Designing a minibinder against a Vint domain-containing protein

One lysine, on a loop of the target, met four different residues of the starting binder. The target was a Vint domain-containing protein, and the binder a 70-residue miniprotein. All structures and binding effects described here were estimated by computation, and only experiments could confirm them.

Target sequence: MTVFYNAAGGCFYGECTVCLMNATTKLVKDVQPGDRVAPYGGMVRFVVKTKCPNRKAKMVIVENNLIITAWHPIRLSLQWIMPCSLVSSIHEVSCDYVYNFVLDQGHTILVNDVECVTLGQGVQEDVVRHSYYGSQRVVKDLERLDGEQNNGGIIEVSQGALVRSKKTGLVKGLQVQEILVQ

Starting binder: MIFEYYEGFDYLKLIEDDNGEITVESSAKVLSVEKIKIGDNDYIIVVTDKIILIIKYYDDDTFRPYVFPR

In silico complex, binder last:
């Protein structure tokens, strides 16, 4: 069952590096909407910042010291792989936010020189496929949130934003974050 | 209802069946499982030695999960 992993849909540690199309680099946390990223020249439409509970995130360290969530698909030797299958341990890192992106095309990004998926990627292989995070559904919700937050394509979310169907358990969408008890 | 949570190698699977019975399977030690009502919302609260999971139900047949590390 591949549809229930991680509330945030996979995320990067902010201090990792992104390779831009012009062969320069930025830290993940410094990527802006409008940047064009390797390997396929996708332009960043949205930067999605997910607030970390207790200012900590559990991540894994894989190829080239990439620090990433355990269920964020990466591509090694032309095969899509979950990072958790490559490691025996999880690390707790201090961070206020973890990051992901929406691109206008290409749908992958090099982070620490490792090819990783982005949100809305549309890849149909079982390892990568996700009915919400891998589809246009998440992109449409992020377009709406971008309009609501009006921060130039930089979108902040927290764990109260994910809504799931009681019947299926599957993610239905991202909505306005609510406090736990009102 | 079914909710699965994975964080690396830690997992928790929560099921509430049609009779309202709750089953929790977890790699962590489950310390308590409670159903409560606060205001207009029903909640399931699961405490393990690793996390606190709170499921908040809504009247449109949806829920939102909240996970807090311990």
């Amino acid at each position: 069952m591949t549809v229930f992993y991680n509330a945030a849909g996979g995320c990067f540690y902010g201090e990792c590096t992104v390779c831009l199309m012009n062969a320069t680099t930025k830290l993940v946390k410094d990527v802006q909407p409008g940047d064009r990223v390797a390997p396929y020249g996708g332009m960043v439409r949205f930067v999605v910042k997910t607030k970390c509970p207790n200012r900590k995130a559990k991540m894994v360290i894989v190829e080239n010291n990439l620090i990433i969530t355990a269920w964020h698909p990466i591509r090694l030797s032309l095969q899509w792989i979950m990072p958790c299958s490559l490691v025996s341990s999880i690390h707790e890192v201090s961070c206020d936010y973890v990051y992901n992106f929406v691109l206008d095309q290409g749908h992958t990004i090099l982070v620490n020189d490792v090819e990783c998926v982005t949100l809305g990627q549309g890849v149909q292989e079982d390892v990568v496929r996700h009915s919400y995070y891998g589809s246009q559904r998440v992109v449409k919700d992020l377009e709406r949130l971008d309009g609501e937050q009006n921060n130039g394509g930089i979108i902040e979310v927290s764990q109260g934003a994910l809504v799931r169907s009681k019947k299926t358990g599957l993610v239905k969408g991202l909505q306005v974050q609510e406090i736990l008890v009102q | 209802m079914i909710f699965e949570y994975y964080e690396g190698f830690d997992y928790l699977k929560l099921i509430e069946d049609d009779n309202g019975e709750i089953t929790v399977e977890s790699s962590a030690k489950v310390l308590s499982v409670e159903k409560i009502k606060i205001g207009d919302n029903d909640y399931i609260i699961v405490v393990t030695d690793k996390i606190i999971l709170i499921i908040k139900y809504y009247d449109d047949d949806t829920f939102r999960p909240y996970v807090f590390p311990r």

That lysine was Lys166. The binder's seventh strand paired with the target backbone there and at Arg164, then ran on toward target Gln159 and Leu180. Elsewhere, a binder loop lay against target Lys58 and Ile90. Each candidate was made from the working design, the best so far, and compared with it.

1. G8V+F63D had a strongly negative predicted effect. Binder Phe63, on the seventh strand, had rested against target Arg164, Ser165, Lys166 and Gly169, while the binder's loop residue Gly8 only grazed the target. The candidate could not be placed reliably. Trading a broad ring for a small charged group probably cost packing, though valine might also have strained the loop.

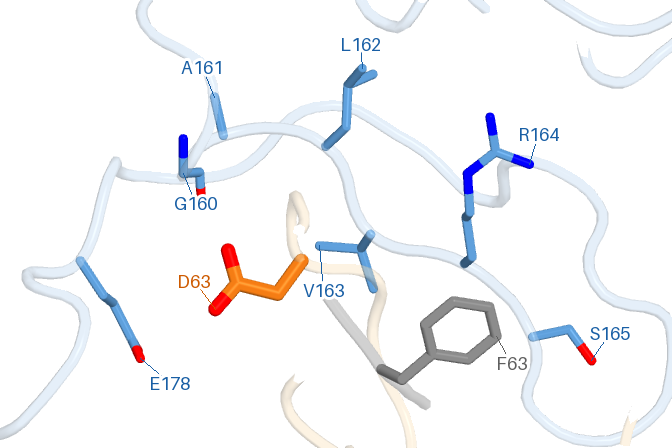
F63D is laid onto the earlier design's pose near target Val163, Arg164 and Ser165, with the old side chain gray, the new one orange and target residues blue. Dashes in these pictures mark polar contacts in a single prediction; only those that persist from model to model count as bonds in the text.

2. For F3Y+F9L, the predicted effect was negative. On the binder's first strand, either ring at position 3 lay against target Arg164. In the binder loop, Phe9 had covered target Val87 through Ile90; leucine kept the two serines and reached Cys84, but left Val87 and Ile90. Binder Tyr43 also lost its hydrogen bond to the backbone of target Leu180. The ring may have spanned its patch better than leucine could.

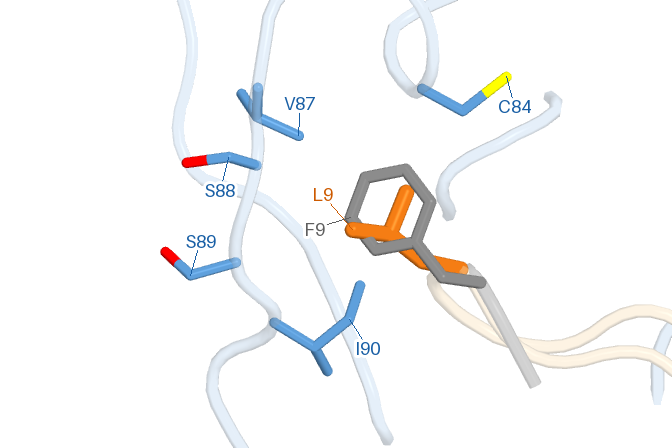
F9L is shown with target Cys84, Val87, Ser88, Ser89 and Ile90.

3. Y66V+F68A came out strongly negative in the prediction. Both seventh-strand rings had touched target Leu180, and binder Tyr66 had also met target Gln159 and Gly160 and hydrogen-bonded to the Glu178 backbone. No dependable pose emerged, perhaps because so much nonpolar surface went at once.

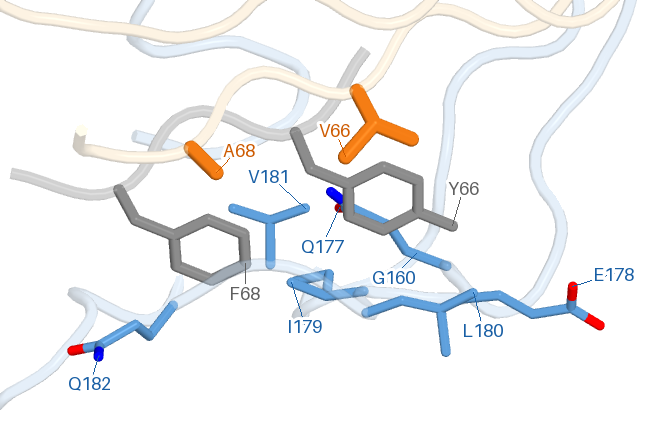
Y66V+F68A is shown near target Gly160, Glu178 and Leu180.

4. With R64N+P69Y, the predicted effect was large and negative. From the seventh strand, binder Arg64 had hydrogen-bonded to target Gln175 and the backbones of Gly160 and Val176, and formed a salt bridge with Glu178. Binder Pro69 had merely brushed target Pro53 and Asn54. Short, neutral asparagine probably could not sustain that network, but the pose was uncertain and the mutations were not separated.

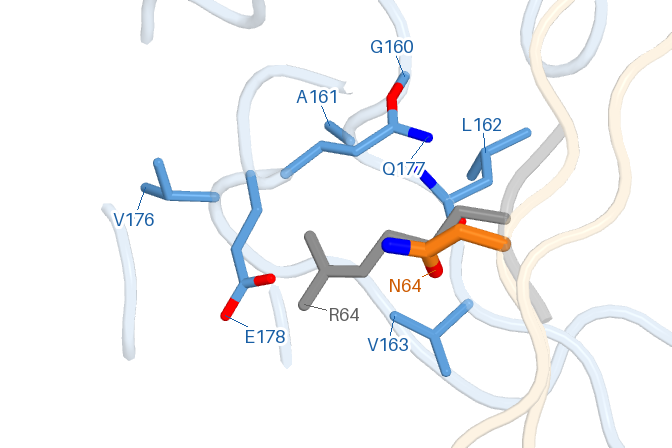
R64N appears among target Gly160, Val163, Val176 and Glu178.

5. D61P+F63Y gave a strongly negative predicted effect. Binder Asp61 and Phe63 had made the backbone hydrogen bonds to target Lys166 and Arg164. Proline lacks an amide hydrogen and could have disrupted this pairing, while tyrosine's hydroxyl might have crowded the target loop. Without a trustworthy pose, both explanations remained open.

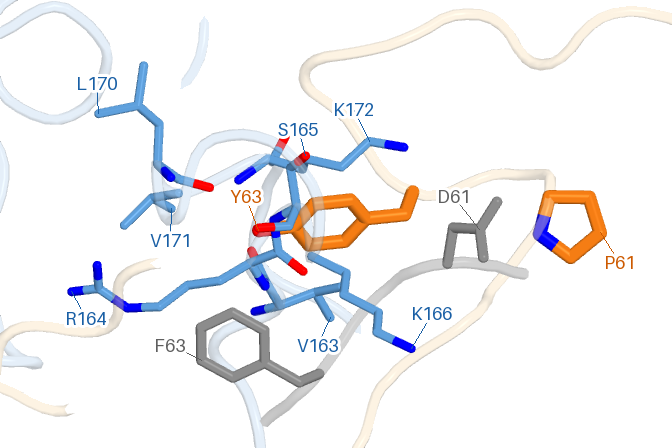
D61P+F63Y is overlaid on the earlier design's pose beside target Arg164, Ser165 and Lys166.

6. E7D+Y57L had a positive predicted effect. In the binder loop, Glu7 had simply touched target Lys58; the shorter aspartate formed a salt bridge with it and contacted Ile90, suggesting a better-placed charge. On the sixth strand, binder Leu57 kept tyrosine's contact with target Lys166. Backbone hydrogen bonds appeared from binder Tyr6, Tyr58 and Pro69 to target Trp71, Lys166 and Asn54, respectively, while binder Lys56 lost its bond to target Leu180. Both mutations entered the working design, with neither individually credited.

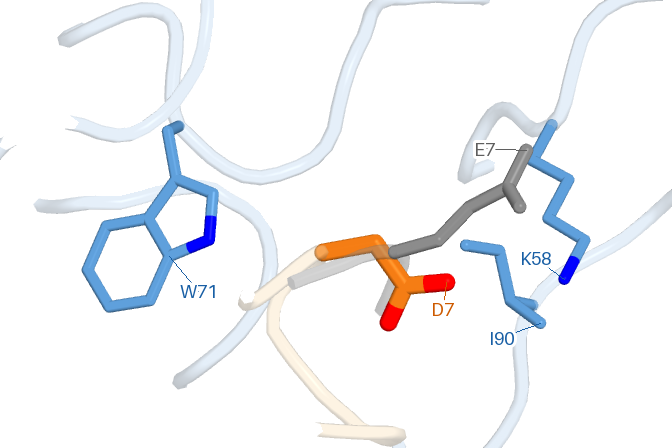
E7D is shown with target Lys58, Trp71 and Ile90.

7. The predicted effect of Y66A alone was strongly negative. Alanine retained the contact with target Gln159 but gave up Gly160, Leu180 and the hydrogen bond to the Glu178 backbone. Binder Tyr58 also stopped packing against target Glu178. A methyl group was apparently too little to fill this site.

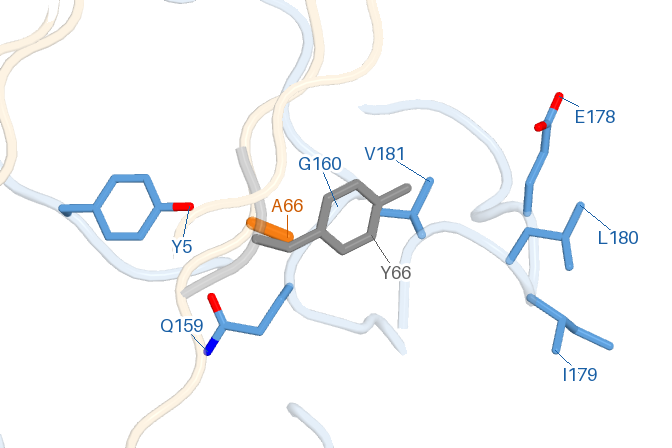
Y66A is drawn near target Gln159, Gly160, Glu178 and Leu180.

8. Y66N+V67N produced a large negative predicted effect. It removed the same binder ring and changed neighbouring Val67, whose backbone had bonded to target Gln159. No reliable placement was found. Asparagine is polar and a poor strand former, so two in succession may have unsettled this segment.

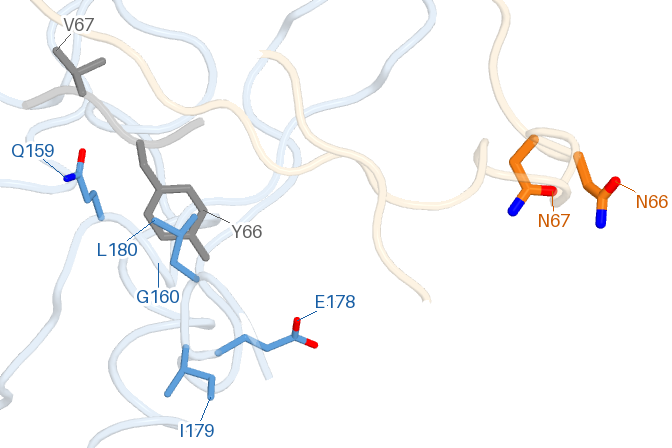
Y66N+V67N is laid onto the earlier design's pose near target Gln159, Gly160 and Leu180.

9. For Y5V+D59E, the predicted effect was essentially neutral. Neither binder position, one on the first strand and one in a loop, made steady contact with the target before or after. The working design stayed as it was.

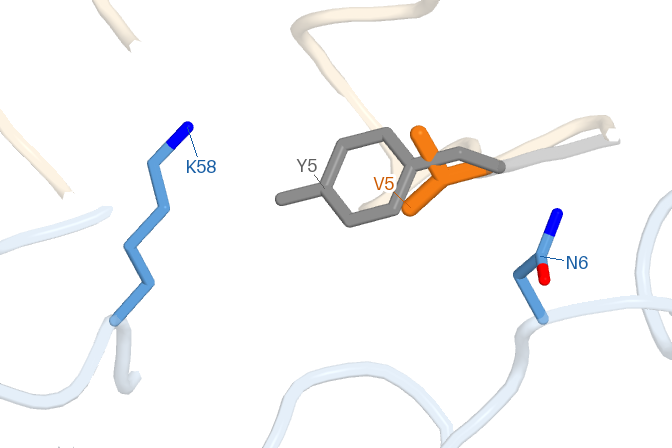
Y5V is shown with target Asn6 and Lys58.

10. M1R+F68Y was strongly negative in its predicted effect. Binder Met1 had leaned on target Lys166, and binder Phe68 on target Leu180. The new pose was unresolved. Arginine might have been repelled by the lysine, and a hydroxyl might have suited the leucine contact poorly.

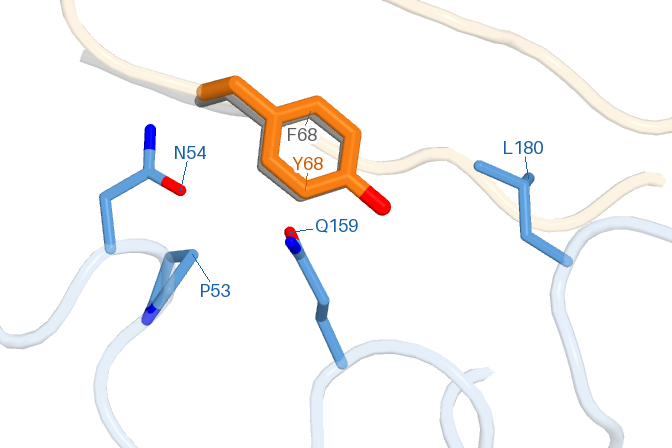
F68Y is overlaid on the earlier design's pose near target Pro53, Asn54, Gln159 and Leu180.

11. Y43Q+Y66A had a negative predicted effect. On the fifth strand, binder Tyr43 had bonded to the backbone of target Leu180 and packed against Val181, which glutamine only skimmed. Binder Ala66 hardly reached the target, Arg64 lost its salt bridge to target Glu178, and Phe68 left target Leu180. The contacts did not explain why the setback was smaller than with Y66A alone.

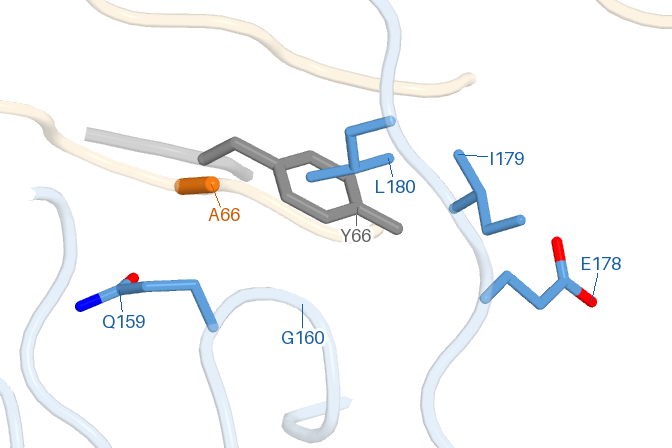
Y66A appears beside target Gln159, Gly160, Glu178 and Leu180.

12. The prediction for M1I+N41Q was negative. Binder Ile1 touched target Lys166 as methionine had, position 41 on the fifth strand had no lasting target contact either way, and binder Lys56 regained its bond to target Leu180. These contacts offered no clear reason for the decline.

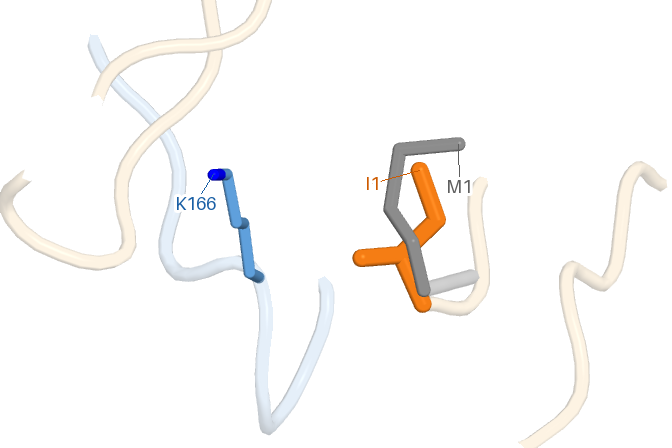
M1I is shown beside target Lys166.

13. With D7Q+F68Y, the predicted effect was negative. Neutral glutamine still touched target Lys58 but lost the salt bridge and the Ile90 contact. The ring at binder position 68 exchanged target Leu180 for Pro53, and binder Tyr6 lost its backbone bond to target Trp71. The missing charge plausibly mattered, although either mutation could have contributed.

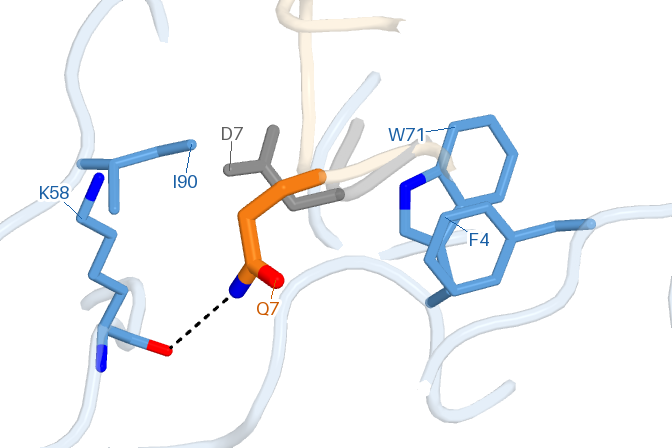
D7Q is drawn with target Phe4, Lys58, Trp71 and Ile90.

14. P65A gave a positive predicted effect. Binder Pro65 had packed against target Arg164, whereas alanine only grazed it and Gln159, and binder Arg64 lost its packing against target Val163. The contacts therefore did not account for the gain. Removing proline's constraint may have let the seventh strand adopt a more comfortable shape. Ala65 joined the working design.

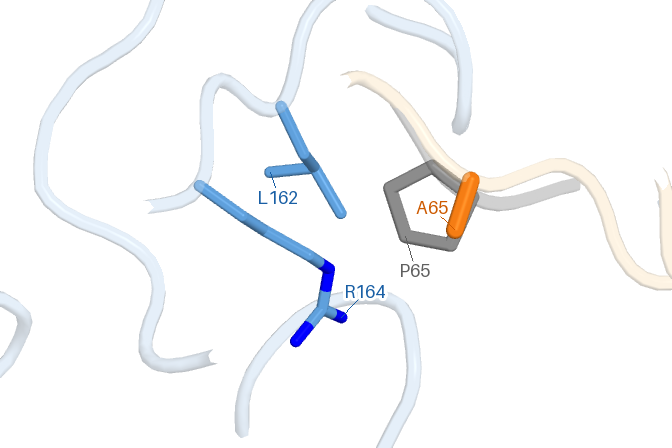
P65A is shown with target Leu162 and Arg164.

15. F3Y+Y66T left the prediction about unchanged. Binder Tyr3 stayed against target Arg164, while Thr66 kept target Gln159 and traded Gly160 and Leu180 for Pro53. Binder Arg64, Phe68 and Pro69 gained contacts with target Gly160, Asn54 and Lys56, respectively, as further contacts with target Glu178 and Leu180 disappeared. This shift, perhaps helped by threonine's liking for strands, may have compensated for the ring. Neither mutation was adopted here.

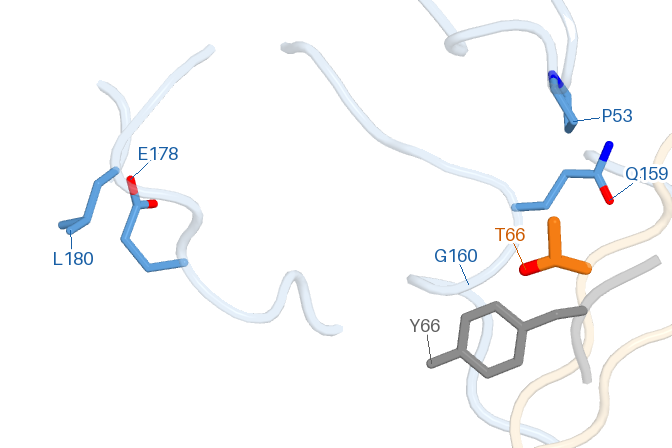
Y66T appears among target Pro53, Gln159, Gly160, Glu178 and Leu180.

16. The predicted effect of F3Y+P69T was positive. Binder Tyr3 preserved the contact with target Arg164. On the seventh strand, Thr69 kept proline's backbone bond to target Asn54 and added a hydrogen bond to Glu92. Pairing a hydroxyl with a carboxylate was a plausible source of the gain, though P69T was never tried alone. Both mutations were kept.

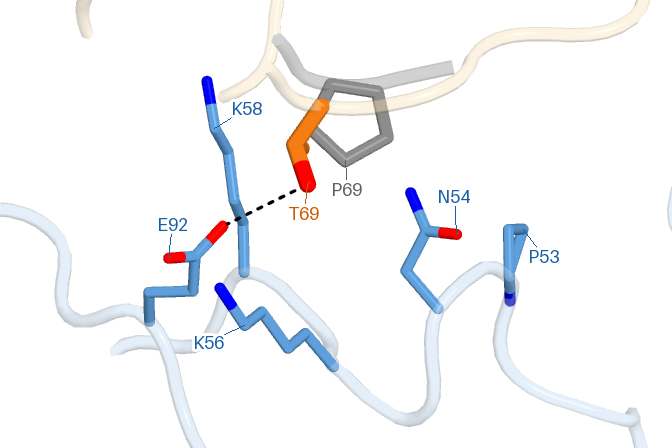
P69T is shown with target Pro53, Asn54 and Glu92.

The best design thus carried F3Y+E7D+Y57L+P65A+P69T. Its predicted improvement over the start was large, and its interface was modelled with confidence.

Final binder: MIYEYYDGFDYLKLIEDDNGEITVESSAKVLSVEKIKIGDNDYIIVVTDKIILIIKLYDDDTFRAYVFTR

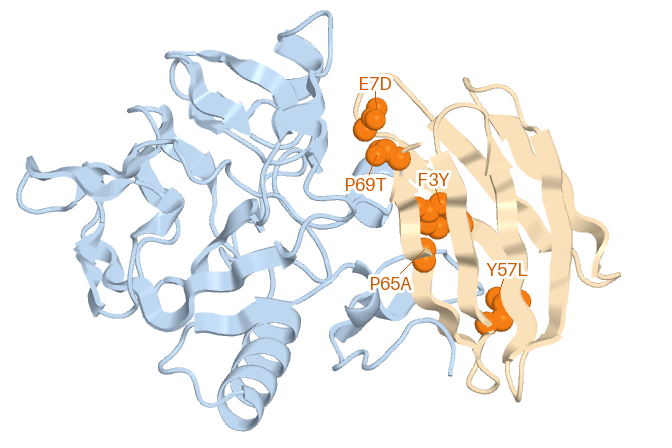
The whole final complex is shown with the target pale blue, the binder pale orange and side chains that differ from the start as orange spheres.

So what did this target want? The predictions favored a binder strand paired with target Arg164 and Lys166, carrying phenylalanine at 63 for packing and arginine at 64 for hydrogen bonds. Alanine was preferred to proline at 65. Tyrosine served at 66, with threonine tolerated in one later candidate, and threonine at 69 reached target Glu92. Beyond that strand, the favored binder set Asp7 against target Lys58, Phe9 across target Val87 to Ile90, Leu57 against target Lys166, and Tyr43 at the backbone of target Leu180.

The predictions argued most directly against alanine at binder position 66. Less certainly, because those mutations came in pairs, they discouraged replacing binder Met1, Phe63, Arg64 or Phe68, putting proline at 61 or valine or asparagine at 66, and removing the charge at 7.